User: A phenylalanine on one helix of my target lies against another phenylalanine, supplied by a designed antibody Fv. The target is a TetR family transcriptional regulator C-terminal domain-containing protein from Streptomyces, possibly just one domain of it.

Target sequence: MAALHTTLTAENLQPGSVLHTWFRDRGRALRTHLSDLFTRAVADGSVRPGLDPVVLAAETAAFLEGAHLLWLLDPEQVDLVGIHRSYFEGLAARLRP

Starting design: VH: QVQLVQSGAEVKKPGSSVKVSCKASGGTSPVYDLSWVRQAPGQGLEWMGGIRSFDGATNYAQKFQGRVTITADESTSTAYMELSSLRSEDTAVYYCARTDYSSEDGSQKEIWGQGTMVTVSS VL: DIQMTQSPSTLSASVGDRVTITCRASQSISKFLAWYQQKPGKAPKLLIYKASTLQSGVPSRFSGSGSGTEFTLTISSLQPDDFATYYCQQRHNTPYTFGGGTKVEIK

Here is the predicted structure of the unmutated complex.
Amino acid sequence: MAALHTTLTAENLQPGSVLHTWFRDRGRALRTHLSDLFTRAVADGSVRPGLDPVVLAAETAAFLEGAHLLWLLDPEQVDLVGIHRSYFEGLAARLRP
Amino acid sequence: QVQLVQSGAEVKKPGSSVKVSCKASGGTSPVYDLSWVRQAPGQGLEWMGGIRSFDGATNYAQKFQGRVTITADESTSTAYMELSSLRSEDTAVYYCARTDYSSEDGSQKEIWGQGTMVTVSS
Amino acid sequence: DIQMTQSPSTLSASVGDRVTITCRASQSISKFLAWYQQKPGKAPKLLIYKASTLQSGVPSRFSGSGSGTEFTLTISSLQPDDFATYYCQQRHNTPYTFGGGTKVEIK
């Protein structure tokens, strides 16, 4: 499922391709949902105020997609669990008030 | 498909502690929330606290602050809720609930454990 | 804490009826409202999140609407499987409080 999603996304980067709008809209949905997570975390007081949830969402979405692509291309050298942990530990440090 | 399996029922005396486990199995997302919710017999749902995957933050309802500790062991995919200084009014079913966020479109999938009955009686 | 007030507390209905359940928050929760179904002896099941988004696998006869402080759950044509207790929960900020529940009973 994840490999199929990544492959179809890459095949539909050109505007006008049959599935371009569909994959663009899924990416927008991902970033919207991630932005909502960060927005609620700020409201809880567990994340620094003044951070931009939209930018954080874009950064996190880019990481998730890129990490998965690298892992699909090179599972022998890409430690997917390890880079997820490293990324979110660093993110947590940035987000603390 | 994620599944959550909780530890078995417990009978406790007032003043003691209980620790309930919640083990996740199946394909899980790296972005998730896990909550503990309880339900006293014949009553509604009460959120106790939770932990977020992306920053490890724990949050507790004020009512339980100081008595509840929520932890997670990533190596075993198991979360724990420990409630101390038990009273008879803590008699309830305790649920864990896990919300996974899809890395593809951010859609939520939420799964609940089967519940753990904790009875506090003298 | 944000208080969630659910109405009605009990509702009698027949198969085929349109059922509407209301949830009011004591302060704005934006769209961060979830709806749950619970049957006796079972864990709650998420139906709707972010006020109007159906969880995958939930029948399309369930729908949700609202934002801010007032929210509704609608079952367009009640089925035998839908007799249960329904809860709202705000997910805007902790503690993520639940409404008191609405029991939907057979008429």

What does the interface look like?

Expert: Every structure and change in binding here is a prediction, not a measurement. Numbering is sequential along each chain.

Your pair is target F88 and heavy-chain F54, which also rests against target F38, A41 and L95. Heavy-chain P30 meets target H84, and heavy-chain Y101 meets target L37. Salt bridges join heavy-chain R52 to target D44, heavy-chain E104 and D105 to target R26, and light-chain K50 to target D36. Each variant is compared with the parent sequence, meaning the best design so far.

User: What do heavy-chain A57R, S102F and G106R do together?

Expert: The predicted effect is strongly negative. In the parent sequence, A57 in CDR-H2 grazes target S46, while S102 and G106 in CDR-H3 graze target L30, with G106 also near target H33. The variant has no reliable pose. These bulkier side chains may crowd the interface, but their effects cannot be separated.

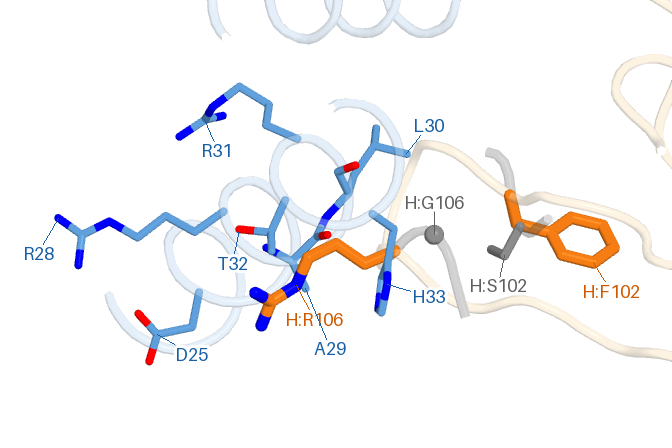
Heavy-chain G106R and S102F are overlaid on the parent pose near target A29, L30 and H33, with old side chains gray, new ones orange and target residues blue. Dashes in these pictures mark polar contacts in a single prediction; a bond that most other predictions lack is treated as absent in the text.

User: And heavy-chain S102F alone?

Expert: Predicted binding is about unchanged, so the parent sequence stays. The serine brushes target L30, whereas the phenylalanine brushes target W71 in a different pose. The ring offers more nonpolar surface but apparently finds nowhere to bury it.

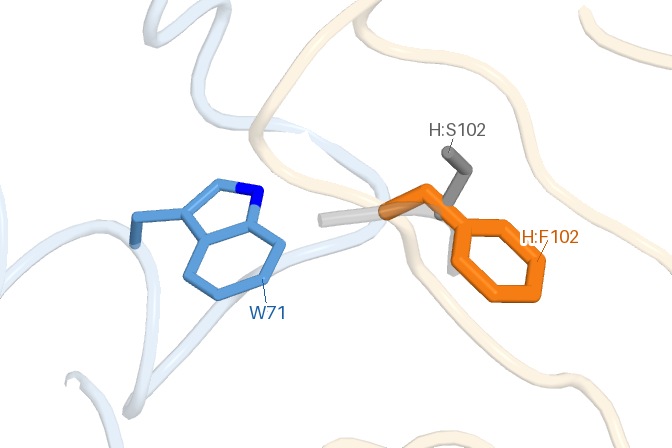
Heavy-chain S102F appears near target W71, with the old binder overlaid on the new pose.

User: How about heavy-chain E104L, also in CDR-H3?

Expert: This variant is less likely to bind, by the model. The glutamate lies against target H5 and forms a salt bridge with target R26. Leucine cannot pair with a charge, which may explain why the variant has no dependable placement.

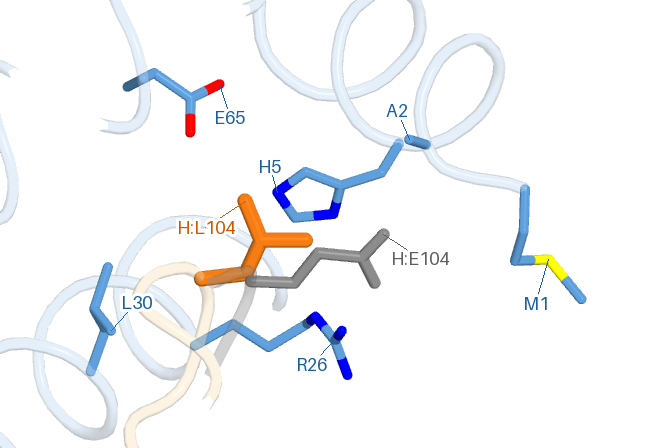
Heavy-chain E104L is overlaid on the parent pose near target H5 and R26.

User: What happens with heavy-chain P30S, in CDR-H1?

Expert: It is predicted to bind much more weakly. Proline sits against target H84, and with serine the pose becomes uncertain. Proline's ring provides nonpolar surface and restrains the backbone, so the loss could reflect packing, loop shape or both.

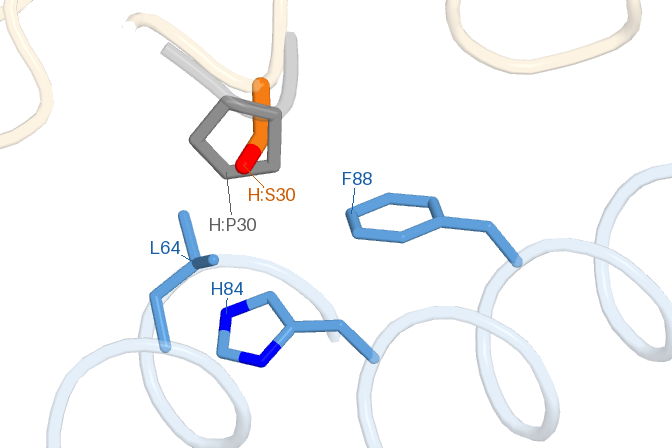
Heavy-chain P30S is shown with target L64, H84 and F88.

User: Suppose heavy-chain F54I and Y101H come with light-chain T94V.

Expert: That variant is far inferior by the score, and its pose is unresolved. Isoleucine removes the ring lying against target F38 and F88, and histidine is smaller and more polar than the tyrosine on target L37. Valine in CDR-L3 lacks the hydroxyl of the threonine that hydrogen-bonds to target D44. Any of these could contribute.

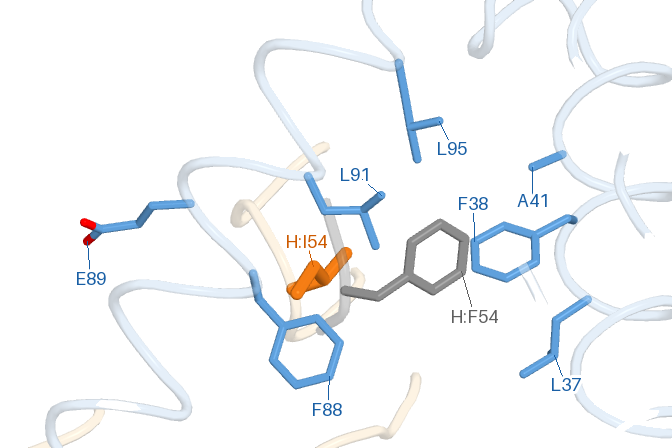
Heavy-chain F54I is overlaid on the parent pose among target F38, A41, F88 and L95.

User: What about heavy-chain S103N with light-chain F32L and T94L?

Expert: The predicted effect is large and negative. Originally, heavy-chain S103 skims target L30 and L64, light-chain F32 in CDR-L1 lies against target D36 and R40, and light-chain T94 hydrogen-bonds to target D44. No trustworthy pose emerges. An amide near leucines, a lost ring and a lost hydroxyl are all plausible costs.

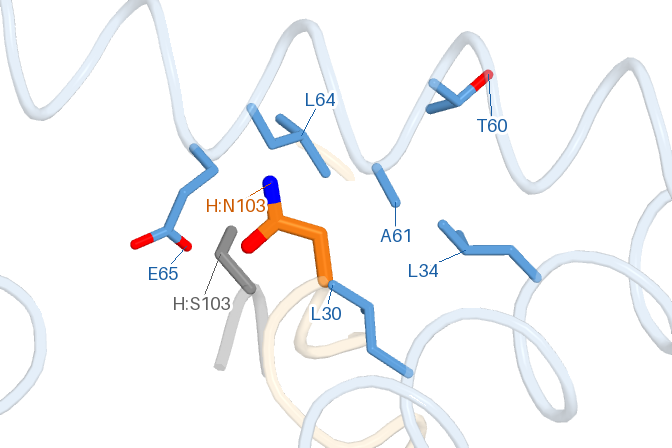
Heavy-chain S103N is overlaid on the parent pose near target L30, L34 and L64.

User: How does heavy-chain S102F fare with light-chain R91K and H92Y, both in CDR-L3?

Expert: This variant is predicted to bind much more tightly and becomes the parent sequence. Where serine only brushes target L30, heavy-chain F102 nestles among target L30, L34, A61, L64 and E65, a largely nonpolar patch suited to an aromatic ring. Light-chain K91 keeps the backbone hydrogen bond to target R40 without the close approach of like charges seen with arginine. Light-chain Y92 grazes target R40, as histidine does, and also target A43.

Elsewhere, heavy-chain V31 gains packing with target L34, and heavy-chain R52 and F54 with target L37. The salt bridges from heavy-chain E104 and D105 to target R26 disappear. Since S102F alone is neutral, the light-chain mutations may help the ring settle, perhaps by easing repulsion, but no single mutation earns the credit.

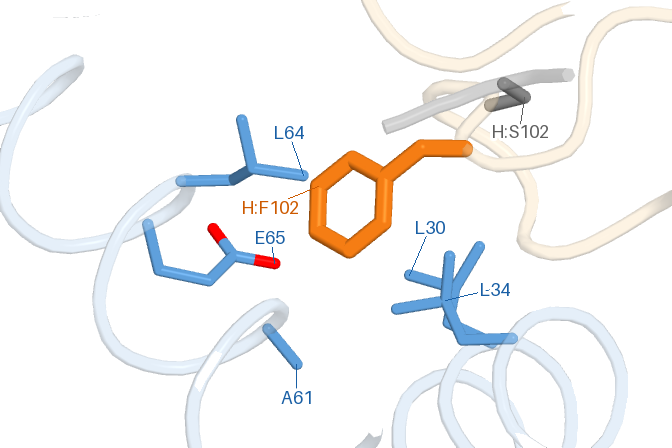
Heavy-chain S102F is shown among target L30, L34, A61, L64 and E65.

User: From that parent sequence, what do heavy-chain G106T and S107H plus light-chain F32R do?

Expert: They make it much less likely to bind, by the model, and leave its placement uncertain. Heavy-chain G106 has a backbone hydrogen bond to target H33, which heavy-chain S107 lightly touches. Branched threonine might distort that backbone, while light-chain R32 would bring positive charge near target R40.

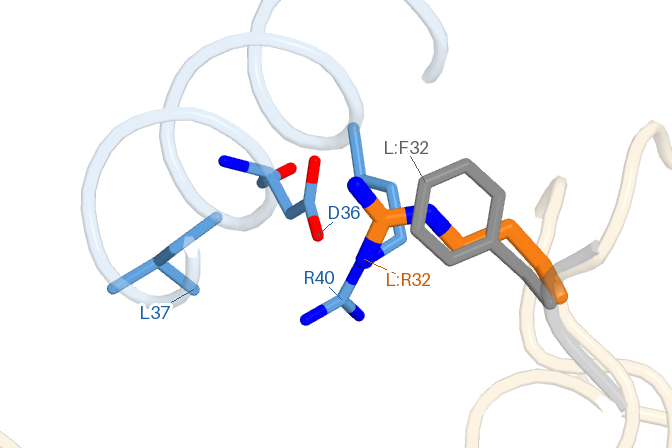
Light-chain F32R is overlaid on the parent pose beside target D36, L37 and R40.

User: And heavy-chain V31F and F54D with light-chain T94K?

Expert: The combination is far inferior by the score. In the parent sequence, heavy-chain V31 meets target L34 and F88, heavy-chain F54 sits among target L37, F38, V47, F88 and L95, and light-chain T94 now only skims target D44. The variant has no convincing pose. Burying aspartate in that hydrophobic cluster is a likely cost, though it is not isolated here.

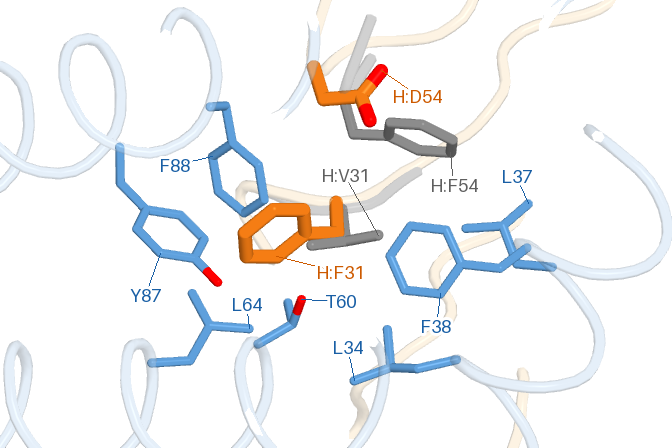
Heavy-chain F54D and V31F are overlaid on the parent pose near target L34, L37, F38 and F88.

User: What comes of heavy-chain N59D and G106Q with light-chain Y96F?

Expert: Predicted binding is much weaker, with no settled pose. Heavy-chain N59 and light-chain Y96 both graze target D44, and the tyrosine also grazes target R40. The new aspartate could repel D44, glutamine could disturb the backbone bond to target H33, and phenylalanine removes a hydroxyl near charged residues. Their shares are unknown.

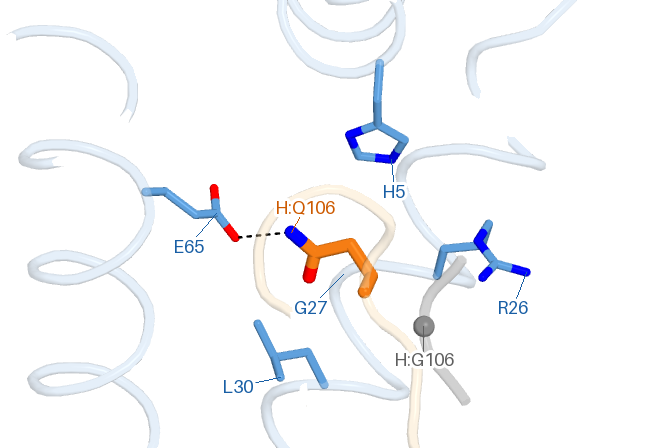
Heavy-chain G106Q is shown with target H5, R26, L30 and E65.

User: What does heavy-chain Q108S do in CDR-H3?

Expert: Its predicted effect is negative. Serine keeps both the backbone hydrogen bond and the packing that glutamine has with target H33. However, heavy-chain F102 loses its packing with target L34, and light-chain K50 with target D36. The longer glutamine may help position the surrounding loops.

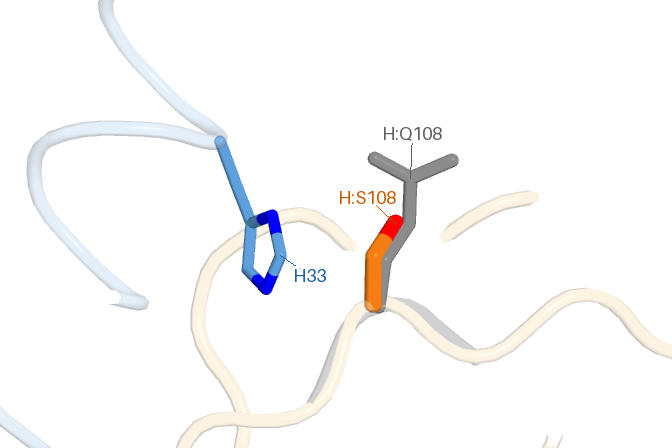
Heavy-chain Q108S is shown beside target H33.

User: How about heavy-chain F102D?

Expert: The variant is much less likely to bind, by the model. Phenylalanine occupies the patch around target L30, L34 and L64, whereas aspartate makes no lasting contact, probably because burying its charge is costly. Heavy-chain S103 gains a backbone hydrogen bond to target R26, but heavy-chain E104 loses its packing against target H5.

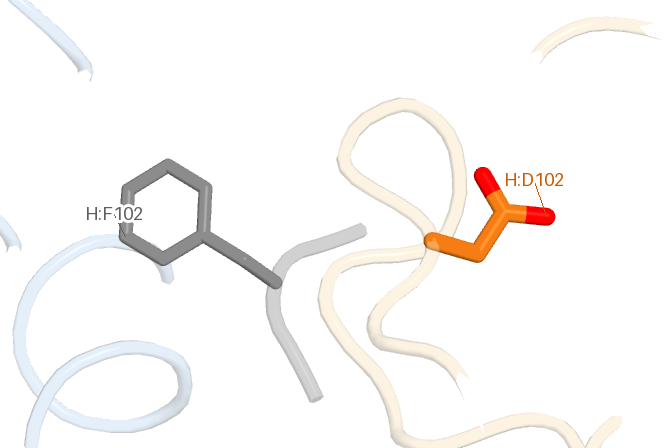
Heavy-chain F102D is shown with the old binder overlaid on the new pose and no target residue near enough to draw.

User: And light-chain F32S?

Expert: It is predicted to bind far more weakly, and no reliable pose remains. The phenylalanine offers a broad face to target D36 and R40, whose carbon atoms provide packing surface despite their charges. Serine is probably too small to replace it.

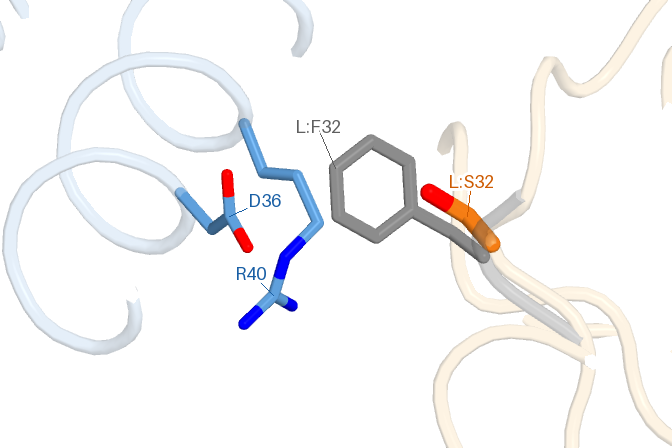
Light-chain F32S is overlaid on the parent pose beside target D36 and R40.

User: What about light-chain N93D, in CDR-L3?

Expert: The predicted effect is strongly negative. Asparagine only skims target A43 and D44, yet with aspartate the pose changes and this position has no persistent contact. The side chains are similar in size, so repulsion from target D44 is a reasonable inference.

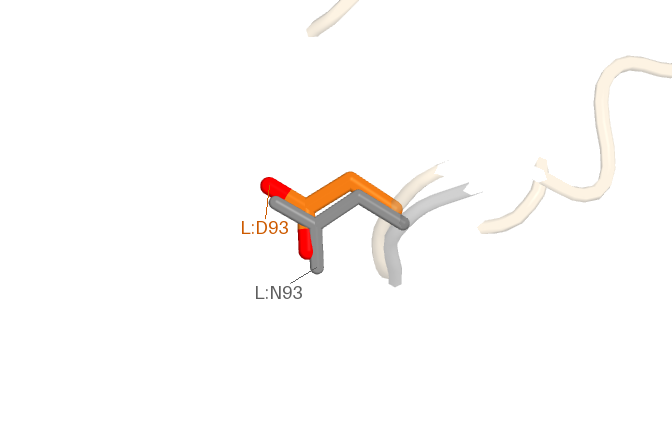
Light-chain N93D appears with the old binder overlaid on the new pose and no target residue within drawing range.

User: How does light-chain F32N compare with the parent sequence?

Expert: It is far inferior by the score. Asparagine could in principle hydrogen-bond to target D36 or R40, but no dependable pose supports that. Together with the serine variant, this suggests that the ring's packing matters more here than polarity.

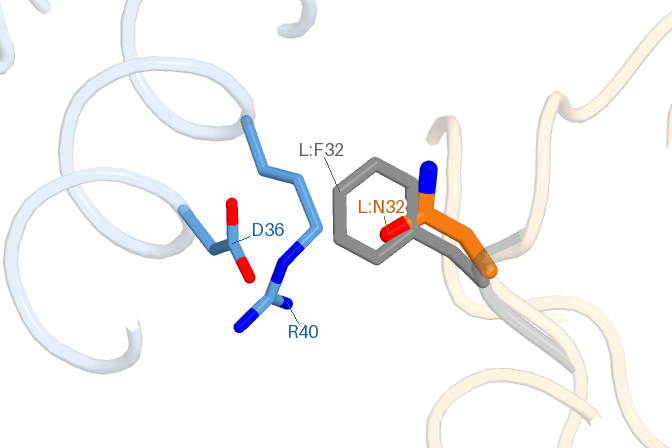
Light-chain F32N is overlaid on the parent pose next to target D36 and R40.

User: What if heavy-chain A57V and G106R accompany light-chain Y92K?

Expert: Binding is much less likely, by the model, and the placement is unclear. Heavy-chain A57 grazes target S46, heavy-chain G106 bonds to target H33, and light-chain Y92 grazes target R40 and A43. Lysine might repel R40, and arginine might strain CDR-H3. Each variant replacing that glycine fares badly, but each carries other mutations too.

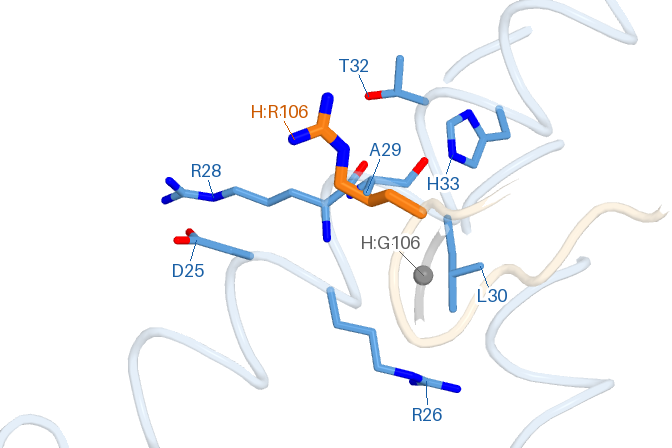
Heavy-chain G106R is overlaid on the parent pose near target A29, L30, T32 and H33.

User: And heavy-chain A57R alone?

Expert: It is predicted to bind more tightly and becomes the parent sequence. Alanine scarcely reaches target S46, while the longer arginine lies against this loop residue. Meanwhile, heavy-chain R52 loses its packing with target L37 and A41 and its salt bridge to target D44, so the contacts only partly explain the gain. This mutation also appears in the first variant, showing that a poor combination need not condemn each member.

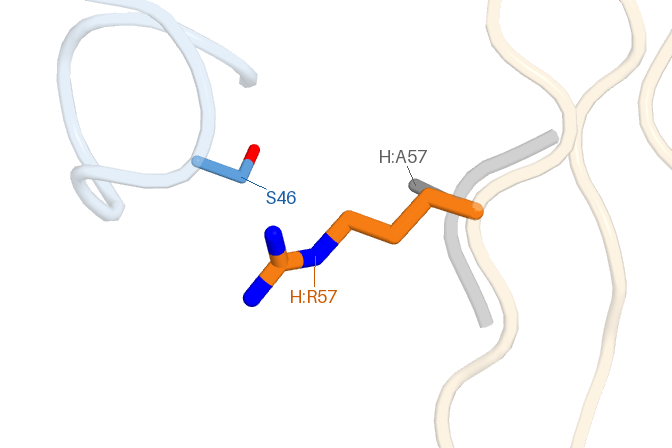
Heavy-chain A57R is shown beside target S46.

User: Which design is best overall?

Expert: The one carrying heavy-chain A57R and S102F with light-chain R91K and H92Y. It is far superior to the start by the score, and its interface is confidently predicted.

Final design: VH: QVQLVQSGAEVKKPGSSVKVSCKASGGTSPVYDLSWVRQAPGQGLEWMGGIRSFDGRTNYAQKFQGRVTITADESTSTAYMELSSLRSEDTAVYYCARTDYFSEDGSQKEIWGQGTMVTVSS VL: DIQMTQSPSTLSASVGDRVTITCRASQSISKFLAWYQQKPGKAPKLLIYKASTLQSGVPSRFSGSGSGTEFTLTISSLQPDDFATYYCQQKYNTPYTFGGGTKVEIK

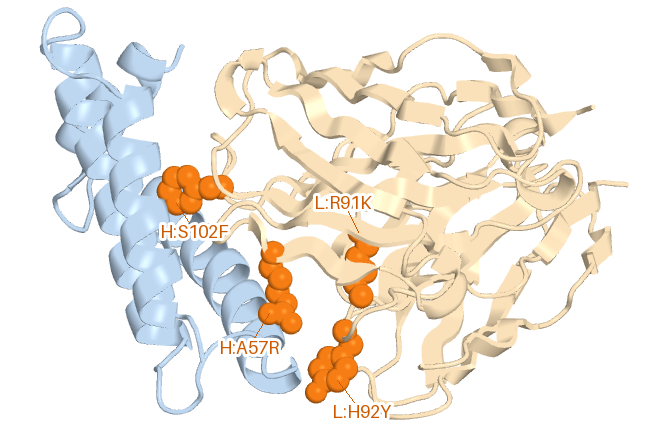
The final complex shows the target in pale blue and the binder in pale orange, with side chains that differ from the start as orange spheres.

User: What does this target want from a binder?

Expert: The predictions favor aromatic rings on its hydrophobic patches: heavy-chain F54 against target L37, F38, V47, F88 and L95, and heavy-chain F102, accompanied by light-chain K91 and Y92, against target L30, L34 and L64. Heavy-chain P30, V31 and Y101 extend that packing.

On the polar surface, they favor the ring of light-chain F32 across target D36 and R40, with light-chain K31 and K50 forming salt bridges to D36. Heavy-chain G106 and Q108 make backbone hydrogen bonds with target H33, heavy-chain E104 meets target H5 and R26, and the long heavy-chain R57 reaches target S46.

They disfavor aspartate in the hydrophobic patches or near target D44, small polar replacements for light-chain F32, and serine in place of heavy-chain P30 or Q108. With less certainty, because the evidence comes from combinations, they also disfavor enlarging heavy-chain G106 or crowding target R40 with positive charge.